Target: cation transporter from Flavobacteriales bacterium (the sequence may be one domain of it): MSTPGNDTASTVTYRFATTGITCAGCANRAGSILSGLRGVISARVDHVTNTAEIKVVRDMLTFDDLLAALRPAGYGLVREAA
Starting design, a nanobody numbered straight along the chain: QVQLQESGGGLVQAGGSLRLSCAVSGSSGRIFNMGWYRQAPGKQREFVASINEDGIPNYRDSVKGRFTISRDNAKNTVYLQMNSLKPEDTAVYYCNALELSYEDGNTVYYYWGQGTQVTVSS

Predicted complex (target, then binder):
Amino acid sequence: MSTPGNDTASTVTYRFATTGITCAGCANRAGSILSGLRGVISARVDHVTNTAEIKVVRDMLTFDDLLAALRPAGYGLVREAA
Amino acid sequence: QVQLQESGGGLVQAGGSLRLSCAVSGSSGRIFNMGWYRQAPGKQREFVASINEDGIPNYRDSVKGRFTISRDNAKNTVYLQMNSLKPEDTAVYYCNALELSYEDGNTVYYYWGQGTQVTVSS
């Protein structure tokens, strides 16, 4: 009880539409920002299709956590993926 | 069987420094995140710092500028350099690792160390 260990979780892959990501460099930066969050396993941002595919540990992150990470760079996500 | 071996805790006066280490052994999957949490008596365990495979760190606001997390991939070891320690930093510090199974790519295992005591006296 005092040290939670040997717990497991599943993964989930979310797909979002992006806003404010208009070039390959911007997409790479957004992907790096998301990948730095604890619980993100991988993040791929595609500026041509304006989509993001983010694989995360289930229940470790909220949508608001993802938005907050991207907001200082001027990037956004929309729940309704394209 | 992943095992986390912590070291570097101890007693230090306020303003002092400590360096915590956490060595990982026995991994058969992808360790995609490692980090440190702490728990003071009577308080909930709280996030301190984490670092991903690419060396991108994340910190609790109250430790930014004082603590630095780093990773030595060759030694499979994560370090927490704690400078300008305050009595408020007194806690048991726990190493944490997140492992993604290579077998199915969909199972994440959480591993915790036994904890190392850090005590900062006035």

All structures here are computed, and so is every effect on binding, judged from how a structure prediction model rated the interface; nothing was measured.

## Variant 1: N52H

The starting design is the first template. The change replaces Asn52, in CDR2, with histidine, and the predicted affinity stays about the same. In the template, the Asn52 side chain hydrogen-bonds to the backbone of the target's Ser35, at the end of a helix. His52 reaches instead to the backbone of Val40 and Ile41, while the binder's Asn33 gains a hydrogen bond to the backbone of Arg38. Both side chains are polar, so one plausible reading is that one set of hydrogen bonds stands in for another. The template is unchanged.

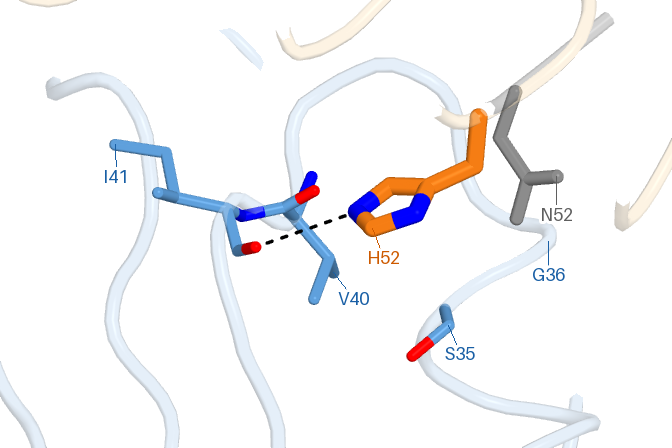
Close-up of N52H, with the old side chain in gray, the new one in orange and target residues Ser35, Gly36, Val40 and Ile41 in blue. Each close-up shows one of several predicted models, with close polar atoms joined by dashes; the text follows the consensus of the predictions, so the two can differ.

## Variant 2: N58S/T107D

Two changes come together: Asn58 in CDR2 becomes serine, and Thr107 in CDR3 becomes aspartate. This variant ranks worse than the template. Neither original residue does much: Asn58 only skims the target's Gly36, Leu37 and Arg38, and Thr107 grazes Thr8 and Ala9. After the changes, neither new side chain is placed with confidence. Aspartate brings a negative charge and serine a shorter side chain, but the pair cannot show which matters. The starting design remains the template.

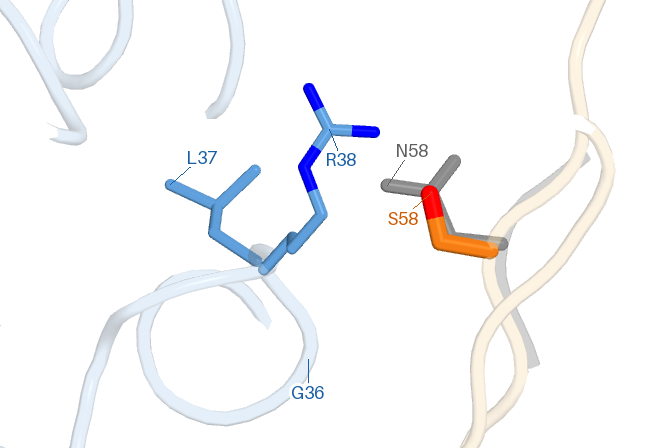
Close-up of N58S, with target residues Gly36, Leu37 and Arg38.

## Variant 3: L98Y/V108I

Both changes are in CDR3: Leu98 becomes tyrosine and Val108 becomes isoleucine. Predicted affinity decreases. On paper the new residues do well. Tyr98 still packs against the target's Met60, and Ile108 keeps the backbone pairing with Ala9 while touching Ala9, Thr11 and Ile41 as well as Val57. The losses lie elsewhere: Tyr37 no longer packs on Arg38, Asn96 drops its hydrogen bond to Arg38, and Tyr110 leaves Thr8. Perhaps the two larger side chains disturb their surroundings, though the blame cannot be divided between them. The template stays as it was.

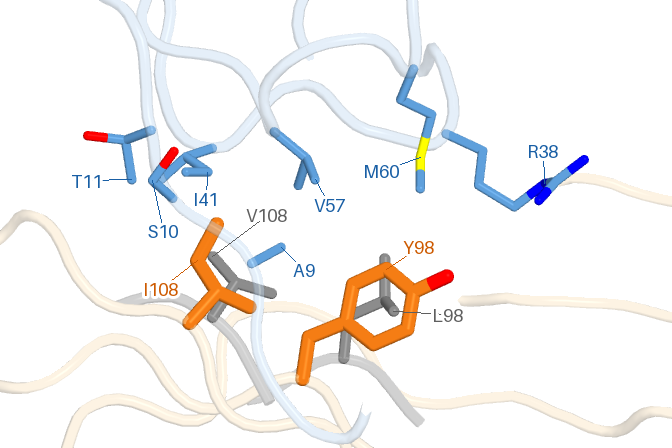
Close-up of V108I and L98Y, with target residues Ala9, Ser10, Thr11, Arg38, Ile41, Val57 and Met60.

## Variant 4: Y110I

Tyr110, near the end of CDR3, becomes isoleucine, and the variant ranks better. Tyr110 pairs with the target's strand residue Asp7 through backbone hydrogen bonds and packs over Asp7, Thr8, Ala9 and Met60. Ile110 keeps the pairing but packs only on Asp7. Elsewhere, Phe32 now reaches Gly39 and Val40 and Asn58 packs on Leu37, whereas Tyr37 and Asn96 lose their contacts with Arg38. This mixed tally doesn't explain the gain; it suggests only that the aromatic ring is not needed here. Y110I is carried forward into the new template.

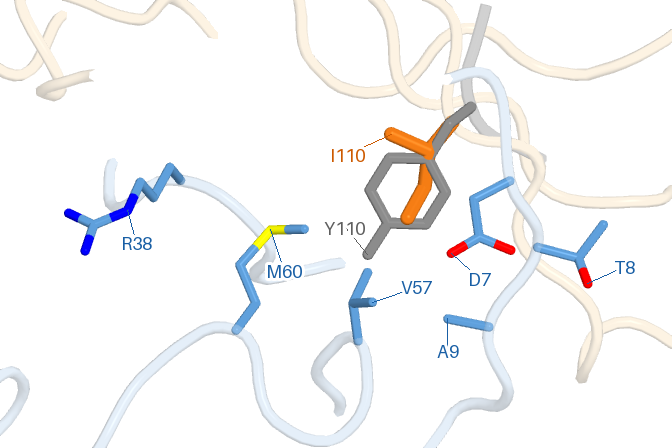
Close-up of Y110I, with target residues Asp7, Thr8, Ala9, Arg38, Val57 and Met60.

## Variant 5: L98F/Y111M

In CDR3, Leu98 becomes phenylalanine and Tyr111 becomes methionine. The pair leaves predicted affinity roughly level with the template. Where Leu98 touches only Met60, the larger Phe98 spreads over Arg38, Gly39, Val57 and Met60. Met111, however, merely brushes the target's Asn6, on which Tyr111 packs. Tyr37 regains its contacts with Arg38, while Phe32 leaves Gly39 and Asn58 leaves Leu37. Gains and losses may offset each other, but the two changes are not separated. Neither is kept.

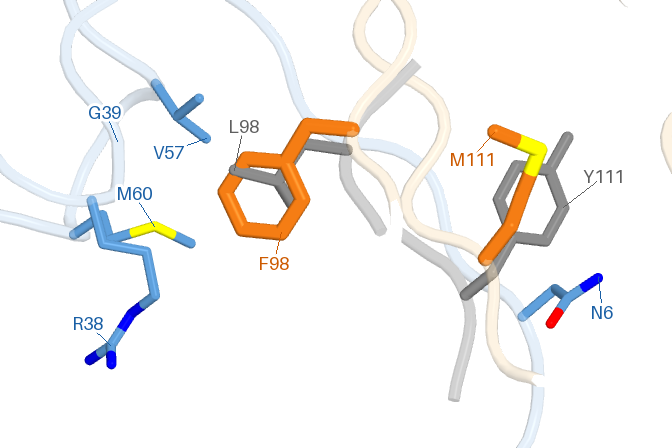
Close-up of L98F and Y111M, with target residues Asn6, Arg38, Gly39, Val57 and Met60.

## Variant 6: N58I

Asn58 in CDR2 becomes isoleucine, this time alone, and the ranking barely moves. Asn58 packs on the target's Leu37 in this template; Ile58 covers both Gly36 and Leu37. Tyr37 and Asn96 also recover their hydrogen bonds to Arg38. Against that, Phe32 loses Gly39 and Val40, and Phe47 comes off Arg38. A greasy side chain suits Leu37 in principle, yet here the exchange looks even. The template keeps Asn58.

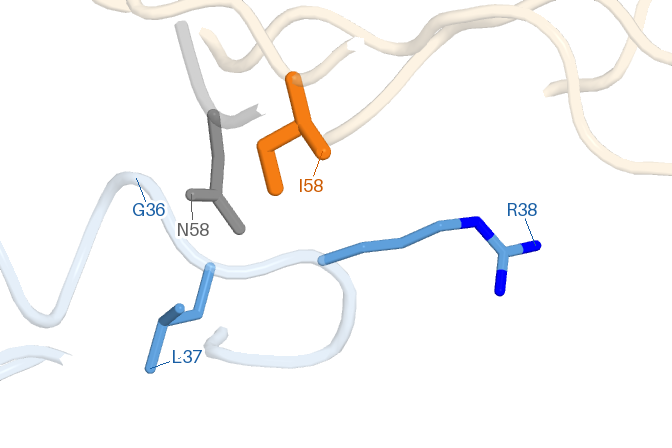
Close-up of N58I, with target residues Gly36, Leu37 and Arg38.

## Variant 7: P57Q/V108E

Pro57 in CDR2 becomes glutamine and Val108 in CDR3 becomes glutamate. This variant ranks far worse. Pro57 has no steady contact with the target, so little is lost there directly. Val108 is different: its backbone pairs with the target's Ala9 and its side chain packs on Val57. Neither replacement is placed with confidence. Glutamate is both larger than valine and charged, a poor match for a greasy neighbor such as Val57, so V108E is the likelier culprit, though the pair doesn't prove it. Neither change is retained.

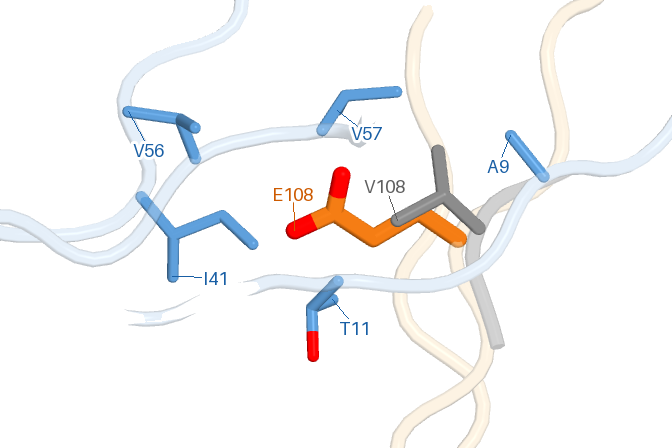
Close-up of V108E, laid onto the earlier design's pose, with target residues Ala9, Thr11, Ile41, Val56 and Val57.

## Variant 8: G105E

Gly105 in CDR3 becomes glutamate, and predicted affinity is essentially unchanged. Residue 105 uses its own backbone to hydrogen-bond to the target's Lys55, and that bond survives. One might hope that the new negative charge would pair with the lysine, but no salt bridge appears in the model. The backbone of Trp112 meanwhile loses its hydrogen bond to Asn6. Since the main contact comes from the backbone, a side-chain change may simply matter little. Gly105 stays in the template.

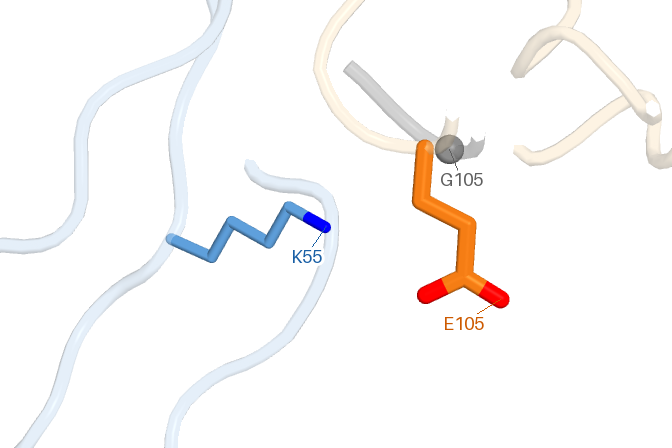
Close-up of G105E, with target residue Lys55.

## Variant 9: Y111L

Tyr111 in CDR3 becomes leucine, and predicted affinity rises. Leu111 packs on the target's loop residue Asn6, just as Tyr111 does, so the local contact hardly accounts for the gain. Around it, Tyr37 and Asn96 regain their hydrogen bonds to Arg38, while Phe32 leaves Gly39, Phe47 leaves Arg38 and Asn58 leaves Leu37. The restored grip on Arg38 may help, but this is a tentative reading. Y111L joins Y110I in the new template.

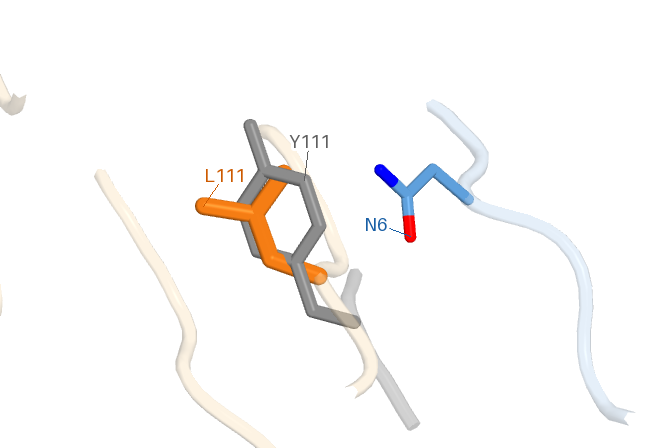
Close-up of Y111L, with target residue Asn6.

## Variant 10: S50D/N58I

Two CDR2 changes arrive together: Ser50 becomes aspartate and Asn58 becomes isoleucine. The variant ranks better. Ser50 scarcely meets the target's Arg38, whereas Asp50 packs on it and forms a salt bridge, a natural match of opposite charges. Asn58 gives up a hydrogen bond to the backbone of Gly36, and Ile58 packs on Gly36 and Leu37 instead. Because N58I alone was neutral in an earlier template, S50D probably contributes much of the gain, but it was never tried by itself. Both changes are carried forward.

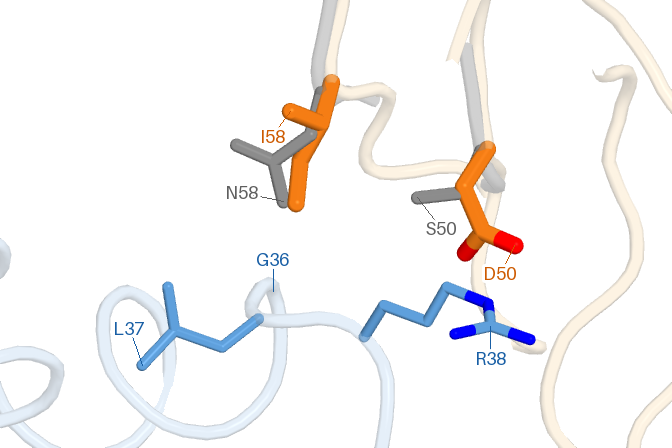
Close-up of N58I and S50D, with target residues Gly36, Leu37 and Arg38.

## Variant 11: I58Y

The newly placed Ile58 becomes tyrosine, and predicted affinity falls. Ile58 packs on the target's Gly36 and Leu37; Tyr58 only grazes Gly36 and loses Leu37 altogether. Tyrosine is bulkier and more polar than isoleucine, so it may fit this small greasy patch less well. The template keeps Ile58.

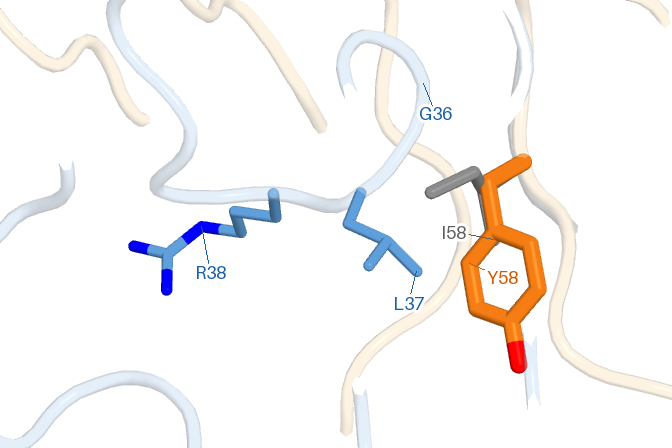
Close-up of I58Y, with target residues Gly36, Leu37 and Arg38.

## Variant 12: N106D

Asn106 in CDR3 becomes aspartate, with no real shift in ranking. Asn106 pairs backbone to backbone with the target's strand residue Thr11 and makes a further hydrogen bond to it. Asp106 does the same. The two side chains are close in size and both polar, which fits the flat result, and the added charge brings no visible new contact. Asn106 stays.

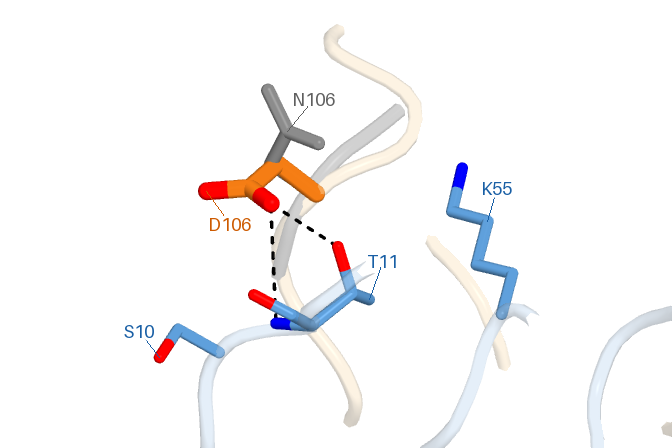
Close-up of N106D, with target residues Ser10, Thr11 and Lys55.

## Variant 13: N52G

Asn52 in CDR2 becomes glycine, and this variant ranks worse. The asparagine side chain holds the backbone of the target's Ser35 by a hydrogen bond. Glycine has no side chain to do so and makes no steady contact, and nearby Ile56 also comes away from Gly36. Histidine, which can still hydrogen-bond, was tolerated here, so the likely loss is that polar reach. The template retains Asn52.

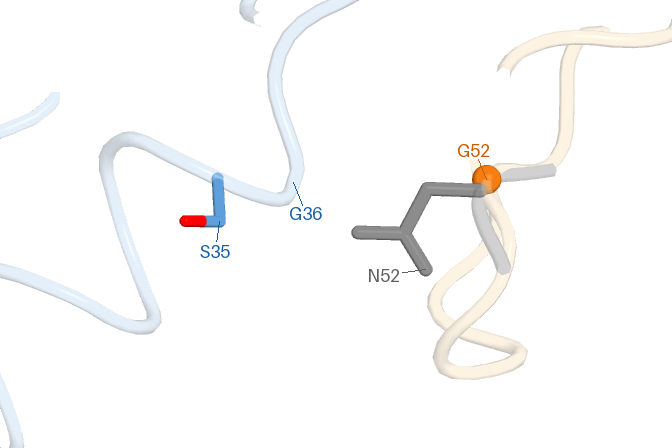
Close-up of N52G, with target residues Ser35 and Gly36.

## Variant 14: L100W

Leu100 in CDR3 becomes tryptophan, and predicted affinity holds about level. Leu100 packs on the target's Ile41; the larger Trp100 covers Ile41 and Lys55. Arg30 also packs on Ile41, and Phe32 reaches Val40. The contacts suggest an improvement that the ranking does not show, and nothing in them explains why. Leu100 remains.

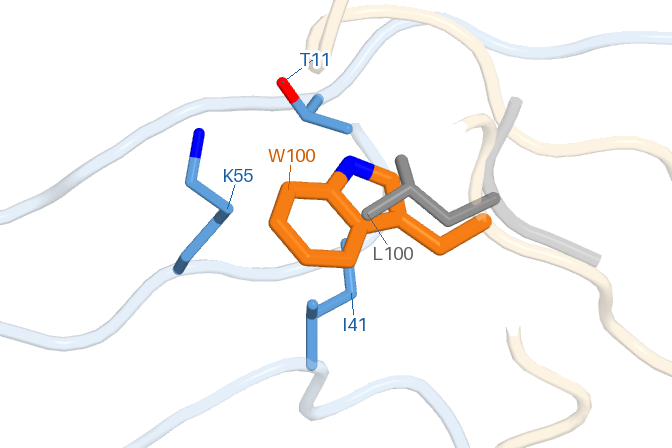
Close-up of L100W, with target residues Thr11, Ile41 and Lys55.

## Variant 15: F32I

Phe32 in CDR1 becomes isoleucine, and predicted affinity decreases. Phe32 spans the target's Gly39, Ile41 and Val57, while Ile32 touches Ile41 alone. Both are greasy, so size is the probable difference: the smaller side chain covers less. The template keeps Phe32.

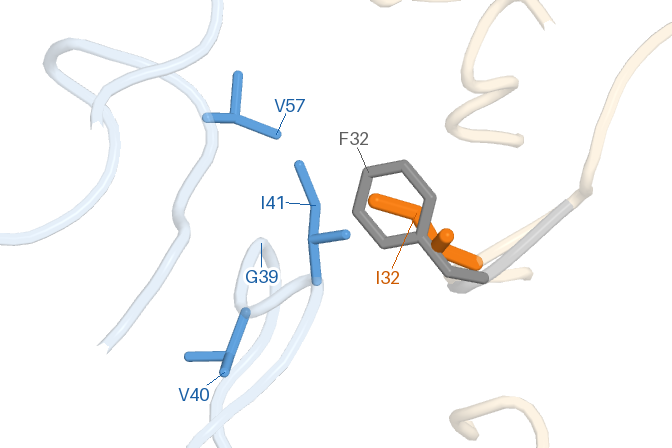
Close-up of F32I, with target residues Gly39, Val40, Ile41 and Val57.

## Variant 16: V108Y

Val108 in CDR3 becomes tyrosine, alone this time, and the variant ranks far worse. The valine's backbone pairing with the target's Ala9 and its packing on Val57 are no longer modelled with confidence. Tyrosine carries no charge, so charge can't be the whole story at this position. Limited room for anything larger than valine would fit all the replacements tried here. Val108 stays.

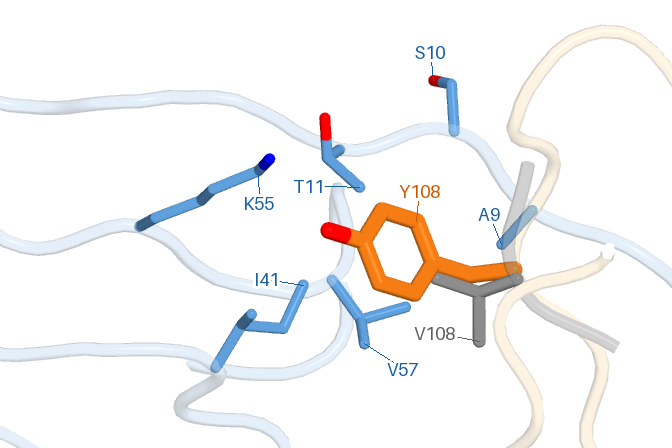
Close-up of V108Y, laid onto the earlier design's pose, with target residues Ala9, Ser10, Thr11, Ile41, Lys55 and Val57.

## Variant 17: R30P

Arg30 in CDR1 becomes proline, and the variant ranks worse. The arginine side chain hydrogen-bonds to the backbone of the target's Ile41. Proline's side chain cannot form such a bond, and no steady contact replaces it, which plausibly accounts for the drop. Arg30 is kept.

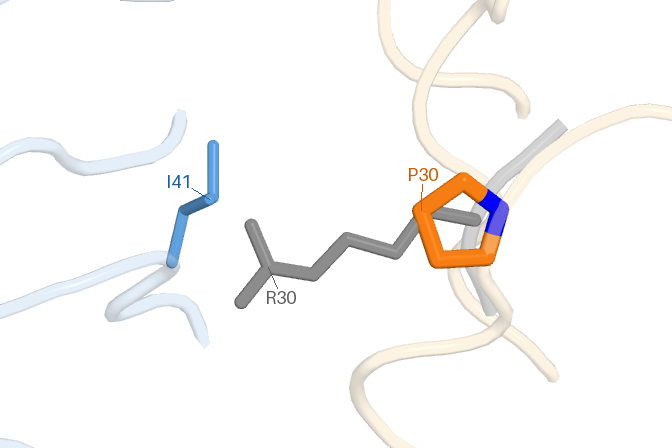
Close-up of R30P, with target residue Ile41.

## Variant 18: N33Q/L111K

Asn33 in CDR1 becomes glutamine and Leu111 in CDR3 becomes lysine. Predicted affinity falls sharply. Yet Gln33 still packs on the target's Arg38 and hydrogen-bonds to the backbone of Gly39, and Lys111 still packs on Asn6. Only Phe32's contact with Gly39 disappears, too little to explain so large a drop. Lysine does put a positive charge where leucine had none, but the pair leaves the cause open. The template stands.

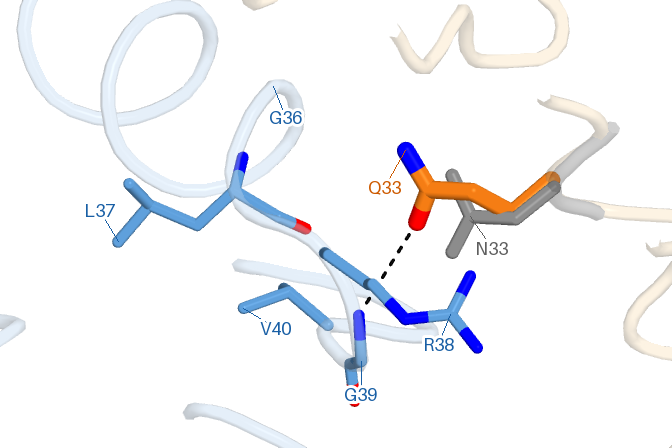
Close-up of N33Q, with target residues Gly36, Leu37, Arg38, Gly39 and Val40.

## The final design

The best design overall is the template from variant 10, which carries S50D, N58I, Y110I and Y111L. It ranks far better than the starting design, and its interface is modelled with confidence.

Final design: QVQLQESGGGLVQAGGSLRLSCAVSGSSGRIFNMGWYRQAPGKQREFVADINEDGIPIYRDSVKGRFTISRDNAKNTVYLQMNSLKPEDTAVYYCNALELSYEDGNTVYILWGQGTQVTVSS

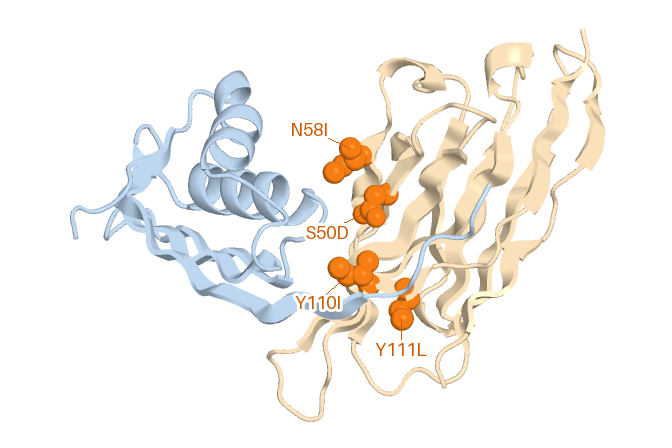
The whole final complex, with the target in pale blue, the binder in pale orange and the side chains that differ from the start as orange spheres.

## What this target wants from a binder

The predictions favor a CDR3 that pairs with the target's edge strand, Asp7 to Thr11, through the backbones of residues 106, 108 and 110. Position 108 calls for a small greasy side chain: valine is the best seen, and both glutamate and tyrosine accompany large predicted losses. Position 110 does better with isoleucine than tyrosine, and 111 better with leucine; lysine at 111 is suspect, though it was tried only alongside N33Q. Position 106 accepts asparagine or aspartate.

Arg38 is the target's charged landmark. Aspartate at 50 is the favored partner, with the caution that it arrived together with N58I. Isoleucine at 58 suits Gly36 and Leu37 better than tyrosine does, although its own benefit over asparagine is unproven.

Around Ser35 to Ile41, the target offers backbone groups to hydrogen-bond. Arginine at 30 and asparagine or histidine at 52 can use them; proline at 30 and glycine at 52 cannot, and both rank worse. Phenylalanine at 32 is favored over isoleucine for its broad greasy cover.

The general caution is that more contacts do not guarantee a better prediction: tryptophan at 100 gains contacts without gaining rank. The predictions favor keeping the strand pairing intact, matching Arg38 with negative charge, and avoiding bulk or charge at position 108.